# Tuning a nanobody against small nuclear ribonucleoprotein E

The target is the eukaryotic small nuclear ribonucleoprotein E.

Target sequence: MSSHKATGKKSMLPPINLIFKYLQQQSPVTIWLYEQTQSRIQGKIRGFDEFMNIVIDDAVEISTKDGSKEELGRILLKGDNITLISSLDV

Starting nanobody, numbered sequentially along the chain: QVQLVQSGGGLVQAGGSLRLSCAASVRISDILFMGWYRQAPGKQRELVADISSTGLTIYADSGKGRFTISRDNAKNTVYLQMNRLKPEDTAVYYCHAQLDNSRRDRAWGQGTQVTVSS

Co-folded model of the target and the binder:
């Protein structure tokens, strides 16, 4: 029996070097959260640790239902709640 | 429900040092993210330093190299050591904490005046 069942999330996290690049360039990112598919977080990565806990600056939560936005400021997101990080295209 | 009690501020001459303390009513090892903001008269509140439960530290450029954030889990206290203080460091310093992964729940301390005279 696999011992990794507790973290059986589908990992779409980019390589650590890409996360570091986003941080250095202050590139806007979109962050998708585990089991919270009705919203996403947009902001800039300010720091992260070996557990992929990530500090997001200028964070905005955006509803996928109606596009409404809530400004959150600086937040920390725990790595085990993150399913995907991508650059914000446009 | 989390209460943050600040201490350690005051008046100091330029070039001096102060240590700010922020004591929490719960174990700080269970708090995700803690740190300080400051607000000078006529200016926007700005981040000074943050520390996570895993020890990740982030410093604003204005205090980098002069300020050190640390934590003492046994005393449930986070510290900001401020060295080589300048008159532009004069502000009210506010401790803050992010209590869980809800993104909206924050605790704030009462504020501590720091005044640096030349």
């Amino acid at each position: 029996m696999s011992s990794h069942k507790a973290t059986g999330k589908k990992s779409m996290l980019p390589p650590i070097n890409l996360i570091f690049k986003y941080l250095q360039q202050q590139s806007p990112v979109t962050i998708w959260l585990y089991e919270q598919t009705q919203s996403r977080i947009q902001g800039k990565i300010r720091g992260f640790d070996e557990f992929m806990n990530i500090v997001i600056d200028d964070a905005v939560e955006i509803s996928t239902k109606d596009g409404s936005k809530e400004e959150l400021g600086r937040i920390l997101l725990k790595g085990d709640n993150i399913t995907l990080i991508s650059s914000l295209d446009v | 429900q989390v209460q943050l009690v600040q201490s350690g501020g005051g008046l100091v001459q330029a070039g001096g040092s102060l240590r700010l303390s922020c004591a929490a009513s719960v174990r700080i090892s269970d708090i995700l993210f803690m740190g300080w903001y400051r607000q000078a008269p006529g200016k926007q509140r700005e981040l000074v330093a943050d520390i996570s439960s895993t020890g990740l530290t982030i410093y604003a450029d204005s205090g980098k190299g002069r300020f050190t954030i640390s934590r003492d889990n046994a005393k449930n206290t986070v510290y900001l050591q401020m060295n080589r203080l300048k008159p532009e460091d004069t502000a009210v310093y506010y401790c803050h904490a992010q209590l869980d992964n809800s993104r909206r729940d924050r605790a704030w301390g009462q504020g501590t005046q720091v005044t640096v005279s030349s």

Nobody has measured binding here; every structure and outcome is a computer prediction.

## Step 1: L56W

Problem: How does L56W, in CDR2, look for predicted binding?

Solution: Poor; predicted binding deteriorates. The nanobody's Leu56 rests against target Phe48, but with tryptophan the model finds no reliable pose. The double ring may be too bulky.

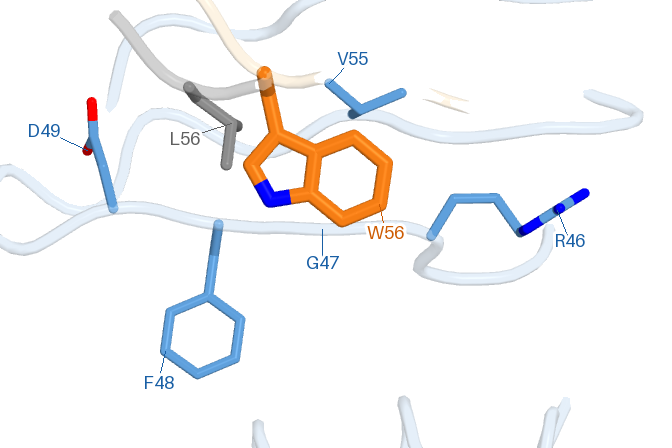
L56W beside target Arg46, Phe48 and Asp49, with the old side chain gray, the new one orange and target residues blue. Dashes in these pictures mark polar contacts in a single prediction; the text follows the consensus of the predictions, so the two can differ.

## Step 2: N101S

Problem: Up, down or flat: where does N101S, in CDR3, take predicted binding?

Solution: Down. The binder's Asn101 only grazes target Lys78 and Asn81, yet serine leaves the docking uncertain. Such faint contacts don't explain the loss.

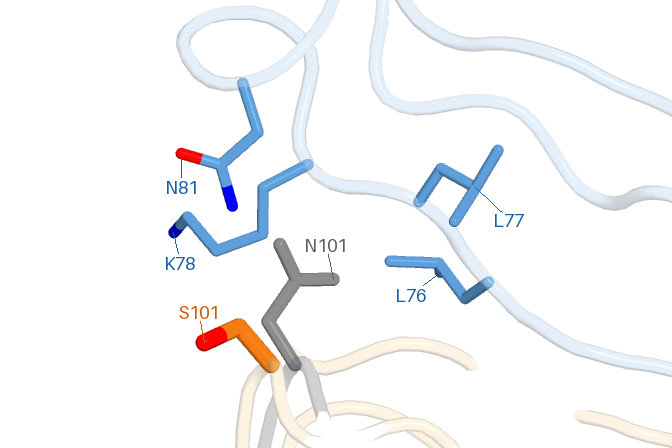
N101S with target Leu76, Lys78 and Asn81.

## Step 3: D50S

Problem: Does D50S, in CDR2, push predicted affinity up or down?

Solution: Down, a long way. The binder's Asp50 forms a salt bridge with target Arg74. Short, neutral serine cannot replace that charge pairing, which probably explains why no dependable pose remains.

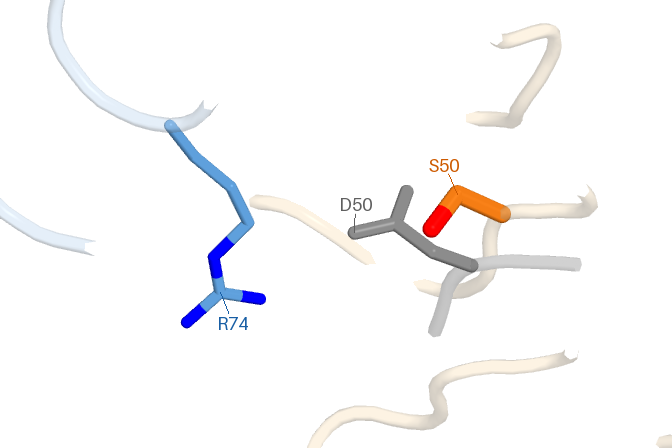
D50S with target Arg74.

## Step 4: L56F

Problem: Is binding expected to get worse or better with L56F?

Solution: Most likely neither. The pose shifts, and the side chain trades target Phe48 for Arg46, Gly47 and Val55. Binder Gln98 gains a hydrogen bond while Thr54 loses one, so the changes may roughly cancel. The starting design remains the template.

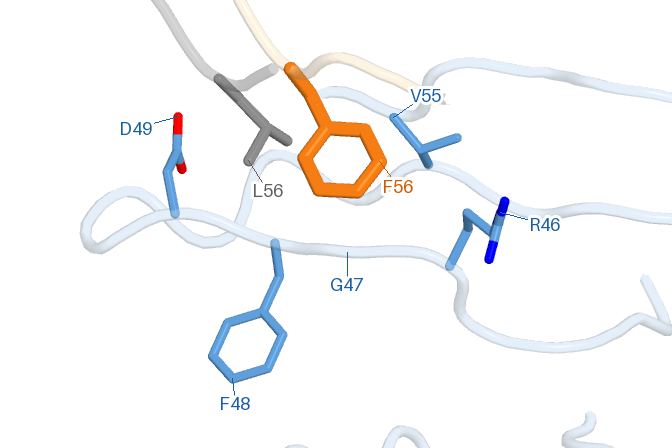
L56F with target Arg46, Gly47, Phe48 and Val55.

## Step 5: S52A

Problem: What is the binding forecast for S52A, in CDR2?

Solution: Promising: predicted binding improves, and this becomes the template. Both side chains merely brush target Leu76, but the pose moves. Binder Phe33 gains target Ile75, and binder Leu56 gains Asp49 and Val55, while contacts from the nanobody's Leu32, Leu47 and Thr54 are lost. Dropping a hydroxyl may suit this greasy neighborhood.

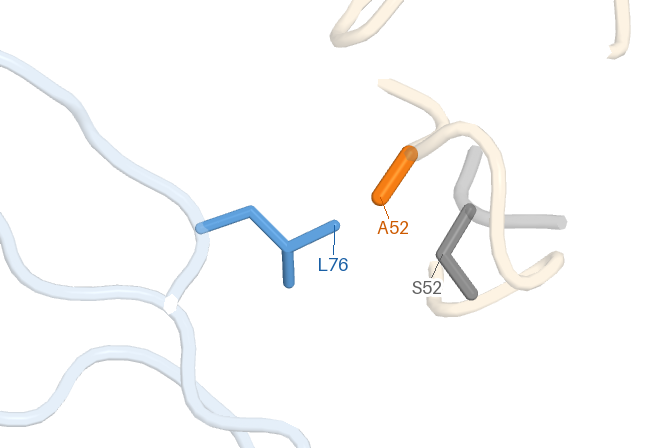
S52A with target Leu76.

## Step 6: T54Y

Problem: Does T54Y, in CDR2, send modelled binding up, down or nowhere?

Solution: Sharply down. The binder's Thr54 sits against target Asn53, and with tyrosine the model cannot settle on a pose. There may be too little room for a large ring.

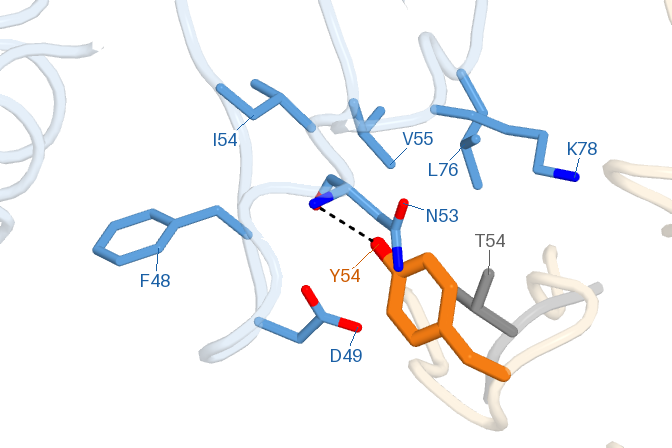
T54Y with target Asp49, Asn53, Val55 and Leu76.

## Step 7: R103F

Problem: Which way does R103F, in CDR3, move predicted affinity?

Solution: Down. Binder Arg103 lies against target Leu72, whereas phenylalanine also reaches the target's Leu33, Gln36, Ile41, Ile75 and Leu77. But the pose shifts, pulling binder Phe33 off Ile75 and Leu56 off Gly47 and Val55. The local gain seems to cost too much elsewhere.

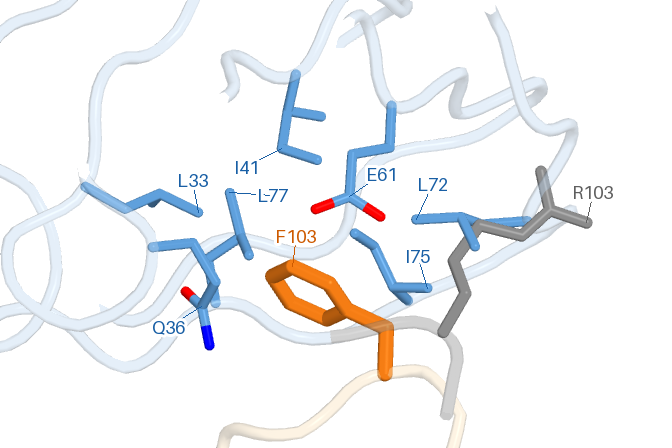
R103F with target Leu33, Ile41, Leu72 and Ile75, the old binder overlaid on the new pose.

## Step 8: D105N

Problem: Should we expect better or worse binding from D105N, in CDR3?

Solution: Better, most likely, and the mutation joins S52A in the template. Neither residue touches the target consistently, and binder Leu56 even loses target Val55, so contacts don't explain the gain. Removing a negative charge might affect the loop's shape or electrostatics.

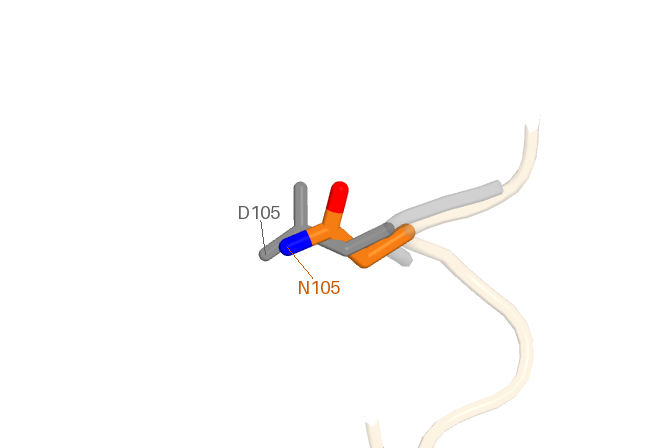
D105N, with no target residue close enough to draw.

## Step 9: Q98W

Problem: How does Q98W, in CDR3, look for modelled binding?

Solution: Very poor; it deteriorates badly. The binder's Gln98 hydrogen-bonds to the backbone of target Arg74, and tryptophan yields no trustworthy pose. A rigid ring probably cannot reproduce the flexible amide's bonding geometry.

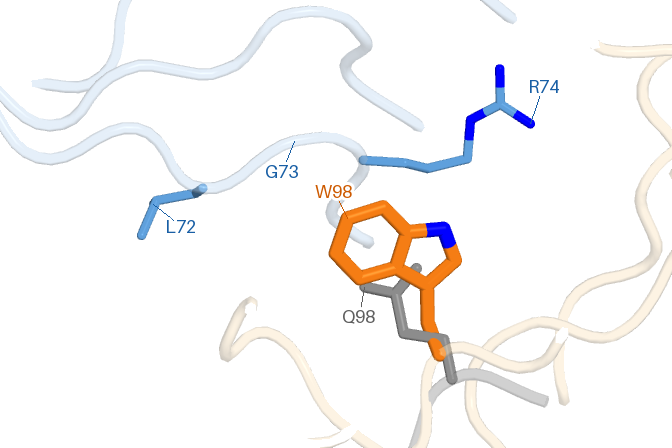
Q98W with target Leu72, Gly73 and Arg74.

## Step 10: N101I

Problem: Up, down or flat: what is the binding prediction for N101I?

Solution: Far down. In the current template, binder Asn101 touches target Ile75 and hydrogen-bonds to the Leu76 backbone. Isoleucine has no polar group to offer, a plausible reason the docking becomes uncertain.

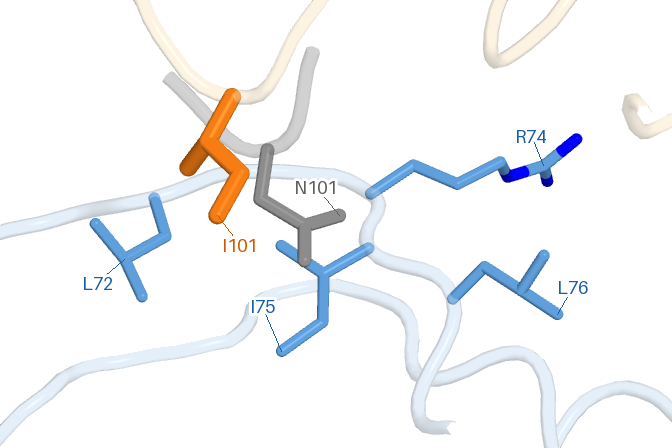
N101I with target Ile75 and Leu76.

## Step 11: F33I

Problem: Does F33I, in CDR1, raise or lower predicted affinity?

Solution: It lowers it greatly. The binder's Phe33 spans target Val55, Arg74, Ile75 and Leu76, while isoleucine keeps only the last two. Despite some new contacts elsewhere, hydrophobicity alone appears insufficient without the ring's breadth.

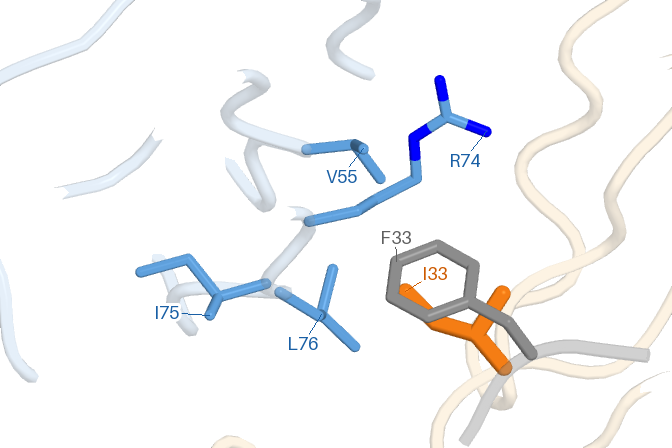
F33I with target Val55, Arg74, Ile75 and Leu76.

## Step 12: Q98H

Problem: Is predicted binding worse or better with Q98H?

Solution: Much worse, most likely. Histidine still touches target Arg74 but loses glutamine's hydrogen bond to its backbone. Together with Q98W, this suggests that the bond matters more than simple contact.

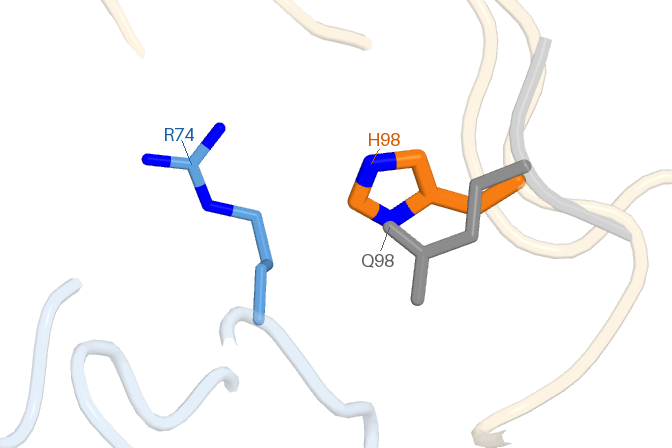
Q98H with target Arg74.

## Step 13: F33A

Problem: What is the outlook for binding with F33A?

Solution: Bleak; predicted binding falls steeply, and no convincing pose emerges. A methyl group presumably leaves a gap where the ring covered target Val55 and the Arg74 to Leu76 stretch.

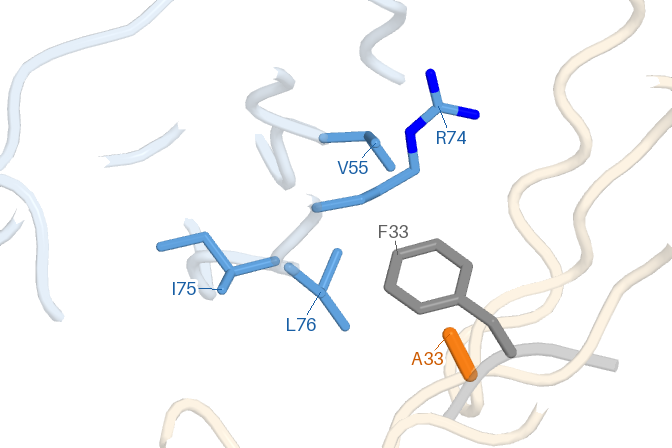
F33A with target Val55, Arg74, Ile75 and Leu76.

## Step 14: F33L

Problem: Does computed binding go up, go down or stay flat with F33L?

Solution: Down, though less than with isoleucine or alanine. Leucine holds target Arg74 and Ile75 but gives up Val55 and Leu76, and binder Leu56 and Ile58 lose contacts too. It seems only a partial stand-in for the ring.

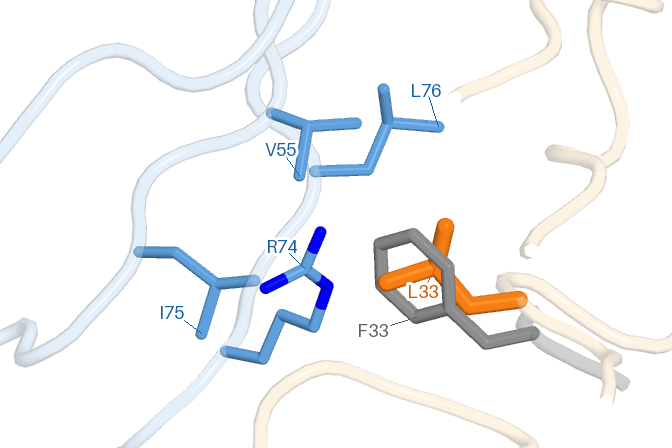
F33L with target Val55, Arg74, Ile75 and Leu76.

## Step 15: N101R

Problem: Does N101R push modelled affinity up or down?

Solution: Steeply down. Arginine makes a salt bridge with target Glu61 but gives up asparagine's contact with Ile75 and hydrogen bond to Leu76. Binder Tyr59 also loses a backbone hydrogen bond to target Arg46. The new charge pair apparently cannot compensate.

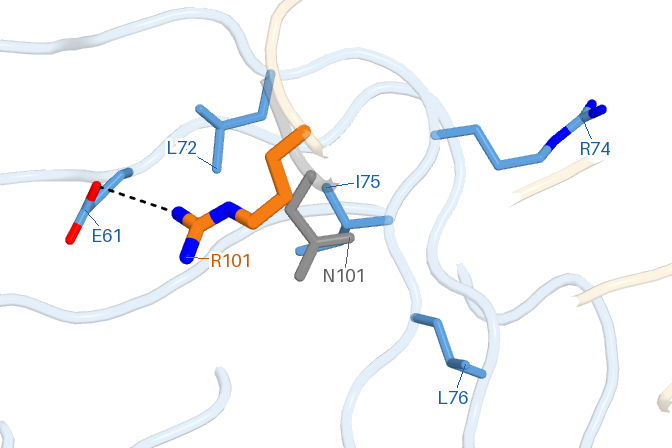
N101R with target Glu61, Ile75 and Leu76.

## Step 16: F33E

Problem: Is binding expected to be better or worse with F33E?

Solution: Far worse, most likely, with no reliable pose. Glutamate might seem a partner for target Arg74, but it replaces the ring with a charge beside greasy Val55, Ile75 and Leu76, which is probably costly.

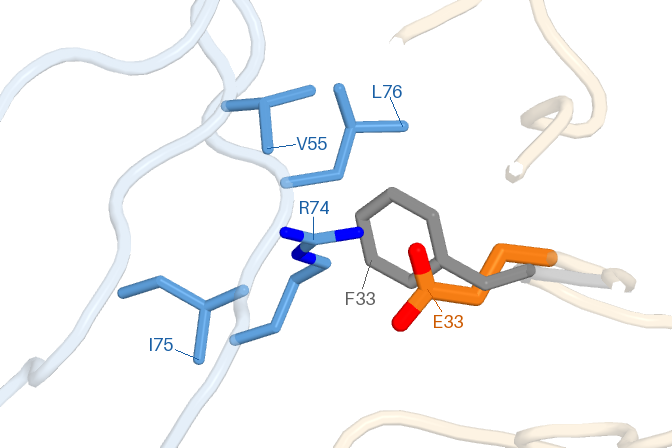
F33E overlaid on the template's pose, with target Val55, Arg74, Ile75 and Leu76.

## Step 17: L56I and R106K

Problem: How do L56I, in CDR2, and R106K, in CDR3, look together for predicted binding?

Solution: Promising: it improves, and both are kept. Binder Ile56 retains leucine's contacts with target Gly47, Phe48 and Asp49 and adds Asn53 and Val55, while binder Thr54 gains target Leu76. Arg106 only skims target Leu72, and its lysine replacement has no lasting contact. A branched side chain may fit the strand surface well, but neither mutation is tested alone, so neither can take the credit.

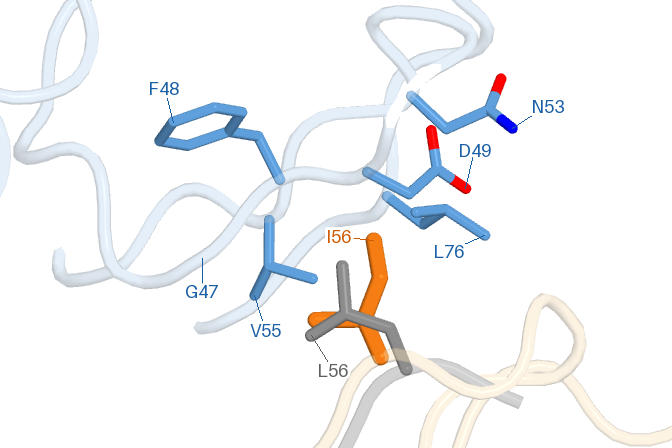
L56I with target Gly47, Phe48, Asp49, Asn53 and Val55.

## What this target wants

The best design carries S52A, L56I, D105N and R106K. It has a confidently modelled interface and is predicted to bind far better than the starting nanobody.

Final sequence: QVQLVQSGGGLVQAGGSLRLSCAASVRISDILFMGWYRQAPGKQRELVADIASTGITIYADSGKGRFTISRDNAKNTVYLQMNRLKPEDTAVYYCHAQLDNSRRNKAWGQGTQVTVSS

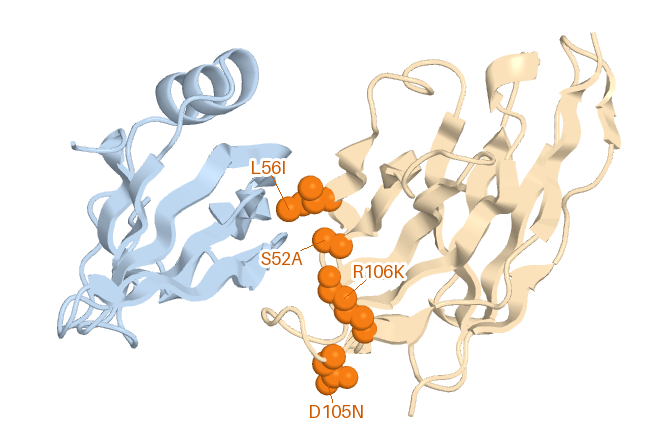
The final complex, with the target pale blue, the binder pale orange and the mutated side chains as orange spheres.

The predictions favor a binder that grips the target's Arg74 to Leu76 stretch in several ways. The nanobody's Phe33 covers it with an aromatic ring, Asp50 pairs with the charge of Arg74, and the amides of Gln98 and Asn101 hydrogen-bond to its backbone. Every replacement tried at these positions lowers predicted binding.

Alongside, the models favor compact CDR2 side chains: alanine at 52, threonine at 54, and isoleucine at 56, which joins Ile58 on the strands around target Val55. In CDR3, they prefer neutral asparagine to aspartate at 105, and arginine to phenylalanine at 103, where it ends up in a salt bridge with target Glu71.

They argue against tyrosine at binder position 54, tryptophan at 56, a smaller or charged residue at 33, and trading a backbone hydrogen bond for extra bulk or a new salt bridge.